A protein surface that mixes hydrocarbon with polar and charged groups poses an awkward problem: a binder must cover the greasy side chains while leaving the polar ones either water or a partner. The site considered here is such a surface, formed mostly by helices of an HTH arsR-type domain-containing protein from unclassified Chloroflexota. The binder is a 70-residue minibinder. Every structure and every change in binding described here is computed, and none has been measured.

The target sequence is MKKELTVIQNNCCTSSPEISLERSQAEAGAALLASIADPTRLSIVNMLAGSSEAVCVCDITESFTLGQPTISHHLRILREAGLIVGDKRGKWVYYSIVPAKLREIQNLLEKAFAQTALA

The starting binder is GSRGEDRARFARRMRRFLEVMRAYERRLRARGMSPEAARDRAAIEFLRYLVAVIVDGMDPDEVARRLASQ

Structure prediction before any mutation:
């Protein structure tokens, strides 16, 4: 995998920037970031992060001017990315943030910006 | 030119924000919170302020002040 980029590395540069992320890490990180690269999904995640308790899907829907099918679509994307978890309590599903996934985002950004601490 | 300055300013703001969040995590541990709980709490607060820093240009030192008032 890494050797597909070797033609330039063979003999053209005496100093080279390093890639600090392995390819599989970059792919997983990009997918995680893409899951929140949407105004509605980012707002949902921000709302859940600010709540001390799990939030019912009805309360989430009321916070937006969008229909519940649209909100449910966004929640599905976030859940499939592992950023939120649903807990069914009777007829209603309550959502909360998964802190370990937030830490993955934080760690990814720390690596990215540590490498950009130039001039 | 100005595009390069904008990128550099953004990177400095992000680096400072990330430093503020790690300092917060260390403070939670110093107050007796378990390492796991401190990481979780700091990650949650990181997400809460991430939009403000990126979109609204909030100064990371203001984040630090708000976290200290908790």
């Amino acid at each position: 995998m890494k050797k597909e980029l070797t033609v330039i590395q063979n003999n053209c540069c005496t100093s080279s920037p390093e890639i600090s992320l392995e390819r599989s890490q970059a792919e997983a990180g990009a997918a995680l970031l893409a899951s929140i690269a949407d105004p509605t999904r980012l707002s949902i995640v921000n709302m859940l992060a600010g709540s001390s308790e799990a939030v019912c899907v009805c309360d989430i829907t009321e916070s937006f001017t969008l229909g519940q099918p649209t909100i449910s679509h966004h929640l599905r994307i976030l859940r499939e990315a592992g950023l939120i978890v649903g807990d069914k309590r009777g007829k209603w599903v309550y959502y909360s943030i998964v802190p370990a996934k937030l830490r993955e985002i934080q760690n990814l950004l720390e690596k990215a910006f540590a490498q950009t601490a130039l001039a | 030119g100005s595009r390069g300055e904008d990128r550099a300013r953004f990177a400095r703001r992000m680096r400072r924000f990330l430093e503020v969040m790690r300092a917060y995590e260390r403070r939670l541990r110093a107050r007796g919170m378990s390492p796991e709980a401190a990481r979780d709490r700091a990650a949650i607060e990181f997400l809460r302020y991430l939009v403000a820093v990126i979109v609204d240009g909030m100064d990371p030192d203001e984040v630090a002040r708000r976290l200290a008032s908790q």

Two binder helices face the site. The first lies against the target's Leu109, Glu110 and Phe113. The second crosses from the target's Pro99 through Leu109 to the stretch between Leu42 and Gly50. Each design is made from, and compared with, the best binder so far, which we call the template. Substitutions always refer to the binder.

We begin with V51H, on the second helix, where Val51 rests against the target's Leu42. Binding with V51H is predicted to worsen sharply. The binder cannot be placed on the target with confidence, so there are no new contacts to read. Histidine is larger and more polar than valine, and the interface as it stands may be unable to accommodate it.

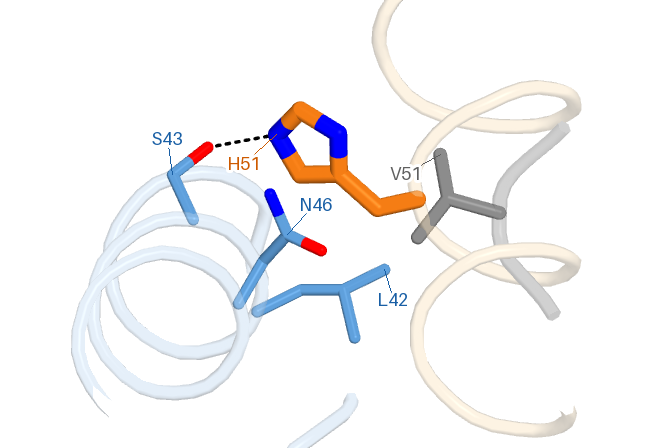
V51H beside the target's Leu42, Ser43 and Asn46, with the old side chain gray, the new one orange and target residues blue. These views use one predicted model apiece and draw its polar contacts as dashes; only those that persist from model to model count as bonds in the text.

D40E lengthens an acidic side chain on the second helix, where Asp40 touches the target's Pro99. If tested, D40E should come out far behind the template. No dependable arrangement of the complex emerges. The charge is unchanged, which suggests that the extra methylene is the difficulty.

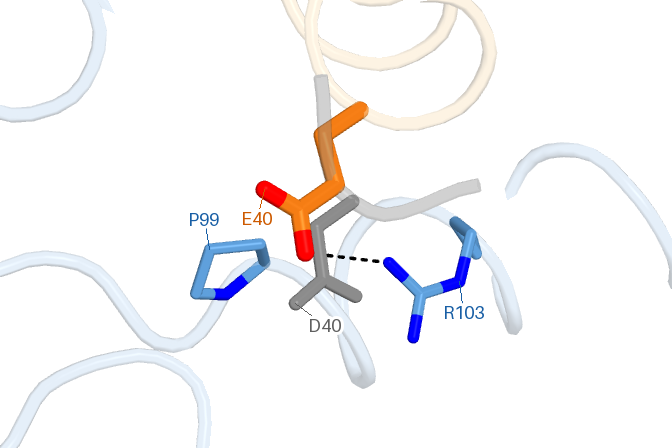
D40E with the target's Pro99 and Arg103.

The next design is E19R+F46L+V51H. Glu19, on the first helix, has no steady contact with the target. Phe46, on the second, lies against the target's Ile105, Gln106 and Leu109, and Val51 meets its Leu42. With these together, the binder ends up binding better in the prediction, and this design becomes the template.

Arg19 makes no steady contact either, and the smaller Leu46 keeps the target's Gln106 and Leu109. His51 lies against the target's Leu42, Ser43 and Asn46 and forms a hydrogen bond to that serine. The binder's Leu50 and Ile54 also reach Leu42, and its Met21 reaches Gln106, while its Leu18 leaves Leu109 and its Arg22 loses a hydrogen bond to Asn107. Notice that V51H alone has the opposite predicted effect. Perhaps removing the phenyl ring lets the helix settle where histidine fits, but the roles of F46L and E19R are not separated.

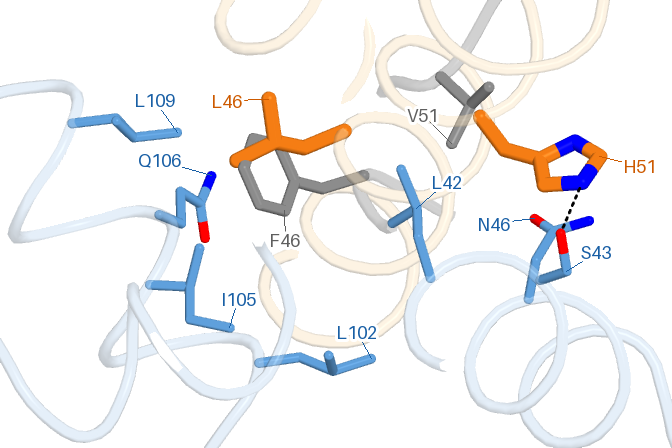
F46L and V51H with the target's Leu42, Ser43, Asn46, Ile105, Gln106 and Leu109.

Now consider M14I+A43S+H51V. Met14, on the first helix, touches the target's Phe113, Ala43 on the second sits against its Leu102 and Gln106, and His51 has the hydrogen bond just described. The predicted binding call for this combination is a large loss, and the position of the binder becomes uncertain. Valine cannot hydrogen-bond through its side chain, serine brings a hydroxyl near a leucine, and isoleucine branches where methionine is slender. Any of these could contribute.

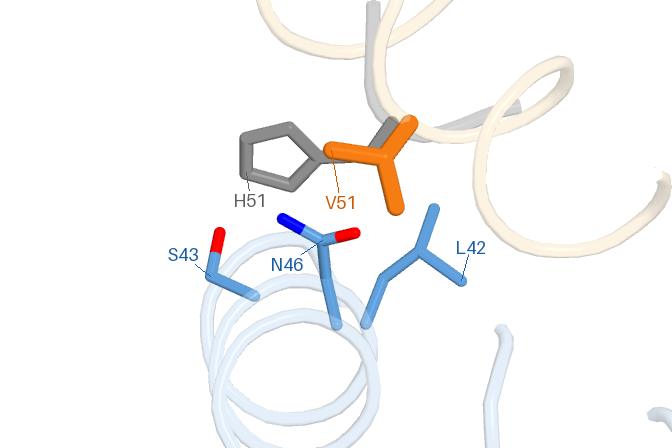
H51V with the target's Leu42, Ser43 and Asn46.

R39E+D40Q+I54A alters both ends of the second helix's contact surface. Arg39 lies against the target's Arg103, a like charge. Asp40 now forms a salt bridge with that arginine as well as touching Pro99, and Ile54 covers the target's Leu42. Here the computed call is that binding is far down. Glu39 still touches Arg103 but makes no salt bridge, Gln40 keeps only Pro99, and Ala54 has no steady contact. Relieving the repulsion apparently does not pay for giving up an ion pair and a hydrophobic contact, although the individual costs are unknown.

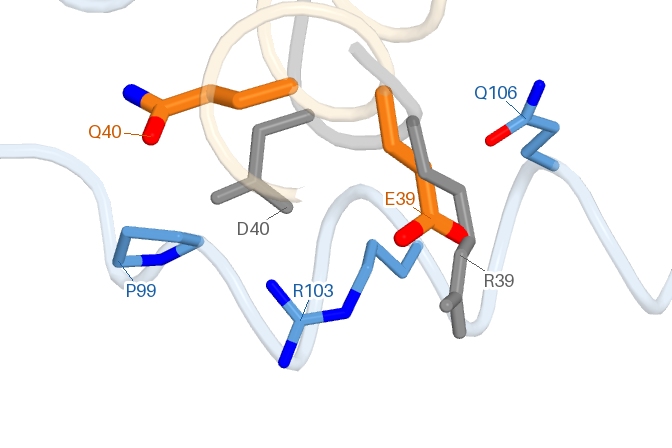
R39E and D40Q with the target's Pro99, Arg103 and Gln106.

H51A removes the imidazole that meets the target's Leu42, Ser43 and Asn46, and changes nothing else. Predicted binding with H51A worsens greatly, and no reliable complex is found. A methyl group offers neither the ring's surface nor its hydrogen bond, so we can infer that this template depends on the histidine.

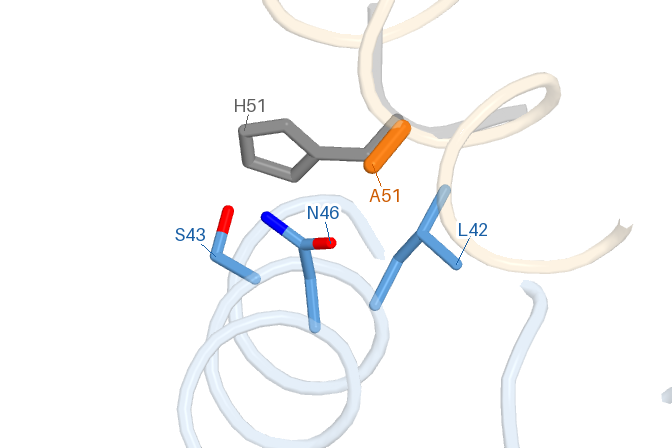
H51A with the target's Leu42, Ser43 and Asn46.

A43I enlarges the binder's Ala43, which faces the target's Leu102 and Gln106. Put to the test, A43I is expected to finish far behind the template. The model cannot settle on a placement. Where helices approach closely, there may be room for a methyl group and little more, even beside a hydrophobic neighbor.

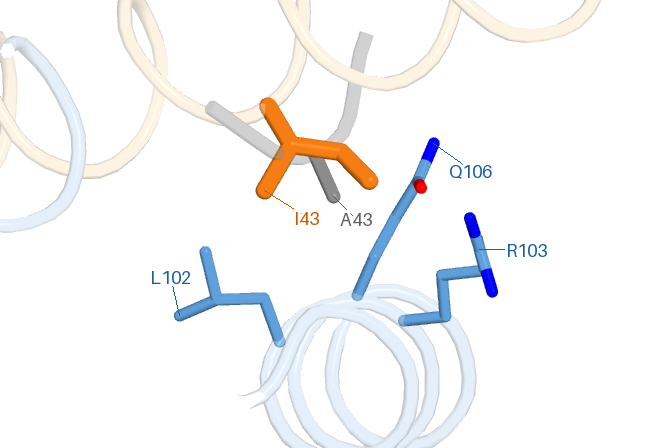
A43I with the target's Leu102, Arg103 and Gln106.

M21I takes us to the first helix, where Met21 rests on the target's Gln106. As for M21I, the binder is predicted to bind better, and the substitution joins the template. Ile21 itself only grazes Gln106, but the binder's Leu18 regains the target's Leu109, and its Ala43 meets Arg103. The benefit thus looks indirect: a shorter side chain may let neighboring residues seat more closely.

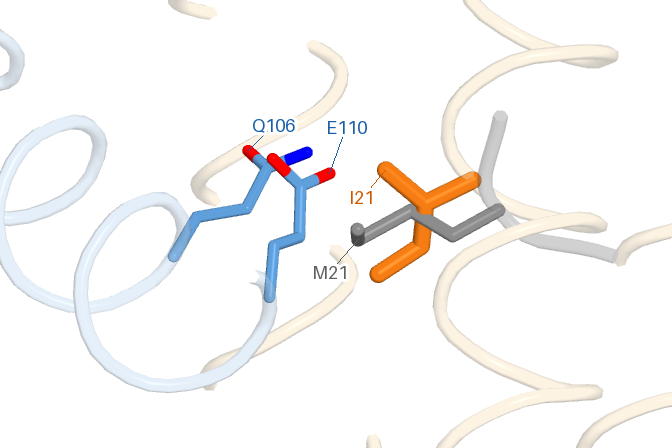
M21I with the target's Gln106 and Glu110.

L18N puts an amide on the first helix in place of Leu18, which touches the target's Leu109 and Glu110. The modelled call for L18N is a heavy loss of binding, with no trustworthy docking. Asparagine is not far from leucine in size, so polarity is the likely cause. An amide pressed against a leucine gives up water and gets no hydrogen bond from it in return.

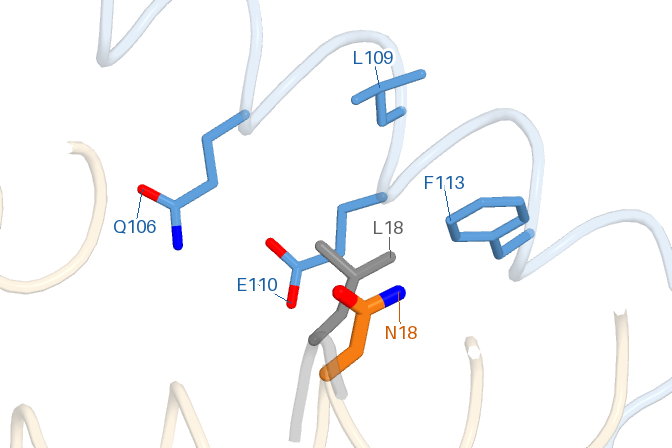
L18N with the target's Gln106, Leu109, Glu110 and Phe113.

L46N makes the same exchange on the second helix, where Leu46 currently contacts the target's Ile105, Gln106 and Leu109. The prediction for L46N is that binding is steeply down. Again the complex is poorly defined. The target's isoleucine and leucine probably need a nonpolar partner here.

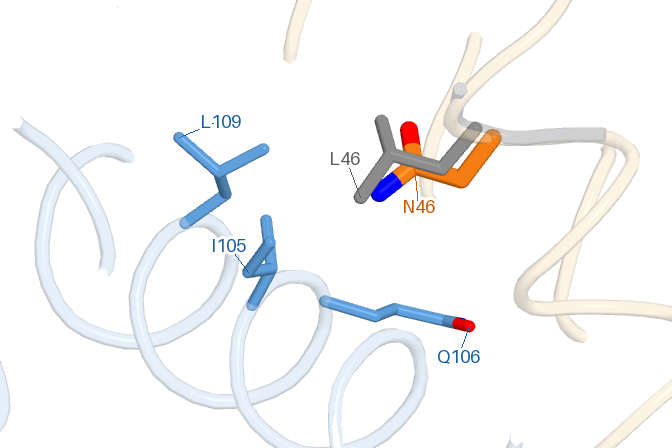
L46N with the target's Ile105, Gln106 and Leu109.

M14I+I21M+L46F restores two starting residues and changes Met14. In the template, Met14 touches the target's Phe113, Ile21 skims its Gln106, and Leu46 meets its Ile105, Gln106 and Leu109. Computed binding with this combination worsens by a wide margin, leaving no credible placement. Phe46 and His51 are together again, as in the first design, which fits the idea that they are incompatible. However, this design also undoes the favorable M21I, and M14I is not examined alone, so the cause remains open.

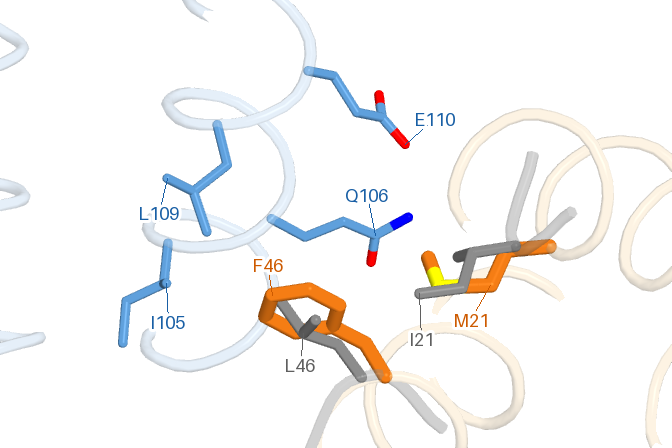
L46F and I21M with the target's Ile105, Gln106, Leu109 and Glu110.

In L18N+L46Y+R48E, both binder leucines that touch the target's Leu109 are replaced. So is Arg48, on the second helix, which only brushes the target's Asn46 and Gly50. If tested, this design should fall far behind the template. Asn18 keeps the target's Glu110 but loses Leu109, Tyr46 keeps Gln106 and Leu109 but loses Ile105, and Glu48 just reaches the target's Asn46. Since L18N is very unfavorable alone, it may account for the result, and we learn little about the other two.

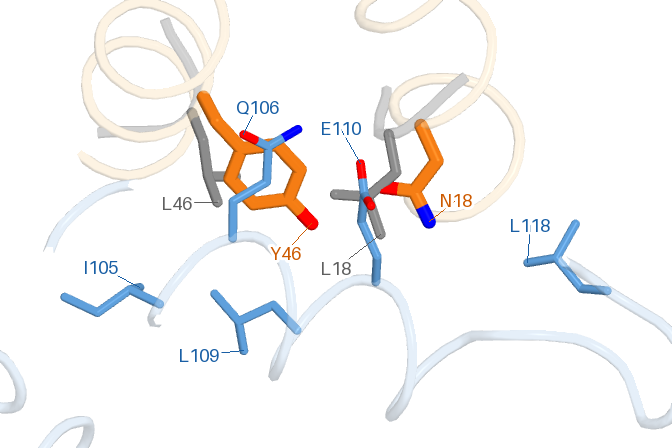
L46Y and L18N with the target's Ile105, Gln106, Leu109 and Glu110.

L47M concerns the middle of the second helix, where Leu47 lies against the target's Val45 and Asn46. With L47M, the modelled binder ends up binding better, and this becomes the template. Met47 keeps Val45, gives up Asn46 and reaches the target's Leu102 and Ile105, while the binder's Leu46 lets go of Ile105. The long, unbranched side chain plausibly suits this spot because it can span nonpolar residues from separate target helices.

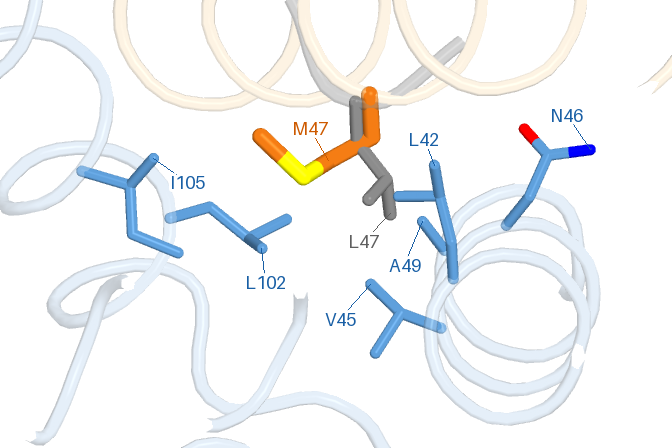
L47M with the target's Val45, Asn46, Leu102 and Ile105.

H51L offers a sizable hydrocarbon in place of the histidine that touches the target's Leu42, Ser43 and Asn46. The binding call for H51L is a large predicted loss. Leu51 retains only Leu42, and the hydrogen bond is gone. The binder's Leu50 and Ile54 also lose Leu42, and its Leu46 loses Leu109. Bulk alone seems insufficient, and the polar ring may help to position the whole helix.

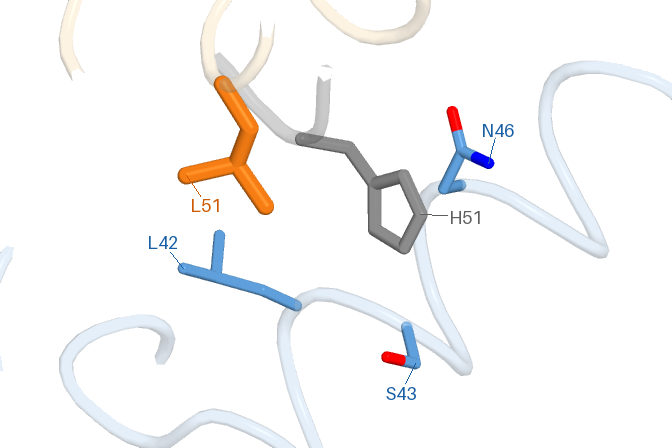
H51L with the target's Leu42, Ser43 and Asn46.

H51P replaces the same histidine, with its hydrogen bond to the target's Ser43, by proline. Here the call is that expected binding is far down. Pro51 touches only Leu42, and the neighboring contacts lost with H51L are lost again. New ones appear, from the binder's Leu18, Ile44 and Leu50 to the target's Phe113, Leu102 and Leu109 respectively, suggesting that the binder has shifted. Proline cannot supply the hydrogen bond and also tends to distort helices.

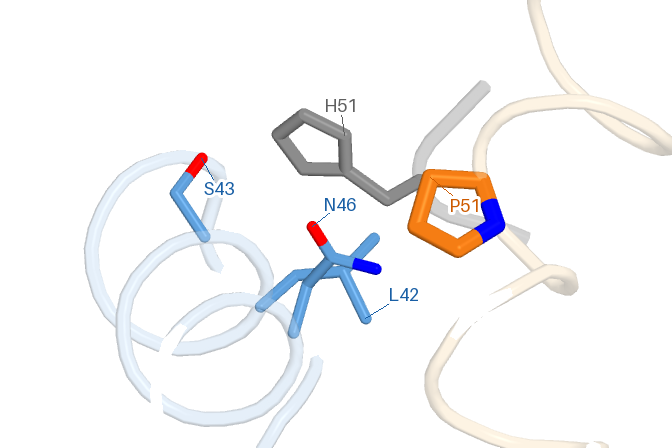
H51P with the target's Leu42, Ser43 and Asn46.

R15Y places an aromatic ring on the first helix, where Arg15 lies against the target's Phe113. Binding with R15Y is predicted to hold about level, so the template stands. Tyr15 keeps Phe113 and adds the target's Thr116 and Ala117, and the binder's Ala11 and Arg12 also reach Thr116. The contacts do not explain the lack of gain, though the target's tail may be too mobile to reward them.

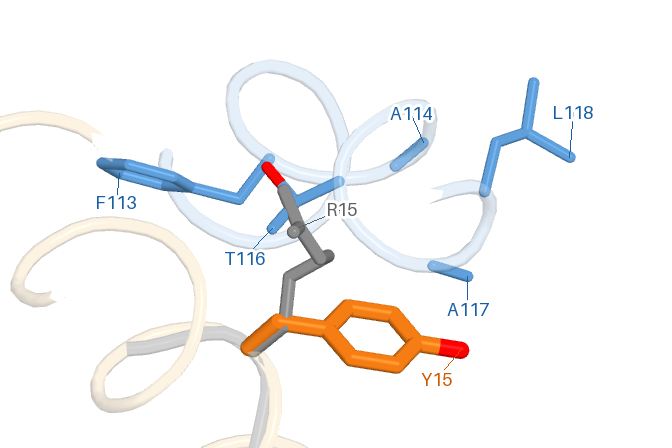
R15Y with the target's Phe113, Thr116 and Ala117.

The best design overall carries E19R+M21I+F46L+L47M+V51H. It is predicted to bind far better than the starting binder, with a confidently modelled interface.

Its sequence is GSRGEDRARFARRMRRFLRVIRAYERRLRARGMSPEAARDRAAIELMRYLHAVIVDGMDPDEVARRLASQ

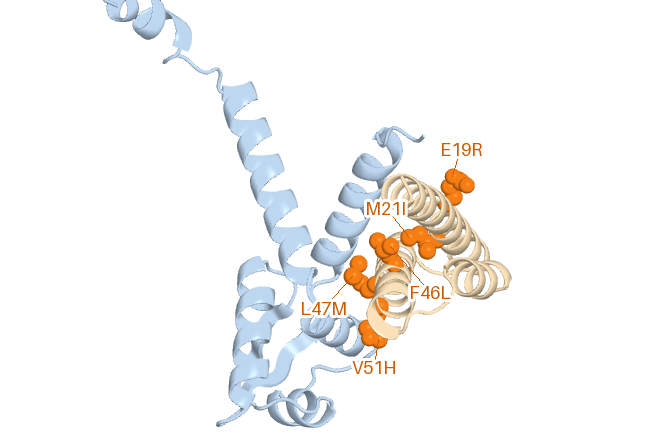
The final complex, with the target pale blue, the binder pale orange and the side chains that differ from the start as orange spheres.

What does this target want from a binder? The predictions favor a nonpolar center: leucines at binder positions 18 and 46 against the target's Leu109, and a flexible methionine at 47 reaching its Val45, Leu102 and Ile105. They favor alanine at 43, where space appears tight, and isoleucine over methionine at 21. The binder's Phe10, Ala11, Met14 and Arg15 surround the target's Phe113, while its Leu50 and Ile54 cover Leu42.

The favored polar contacts flank that center. Histidine at 51 hydrogen-bonds to the target's Ser43, though its advantage appears only in designs that also carry Leu46 and Arg19. Aspartate at 40 pairs with the target's Arg103, and the binder's Arg22, never varied, engages Asn107 and Glu110. The predictions argue against asparagine at 18 or 46, a bulky branched residue at 43, glutamate at 40 in the starting background, and alanine, leucine or proline in place of the established His51. The extra contacts made with the target's tail bring no predicted advantage.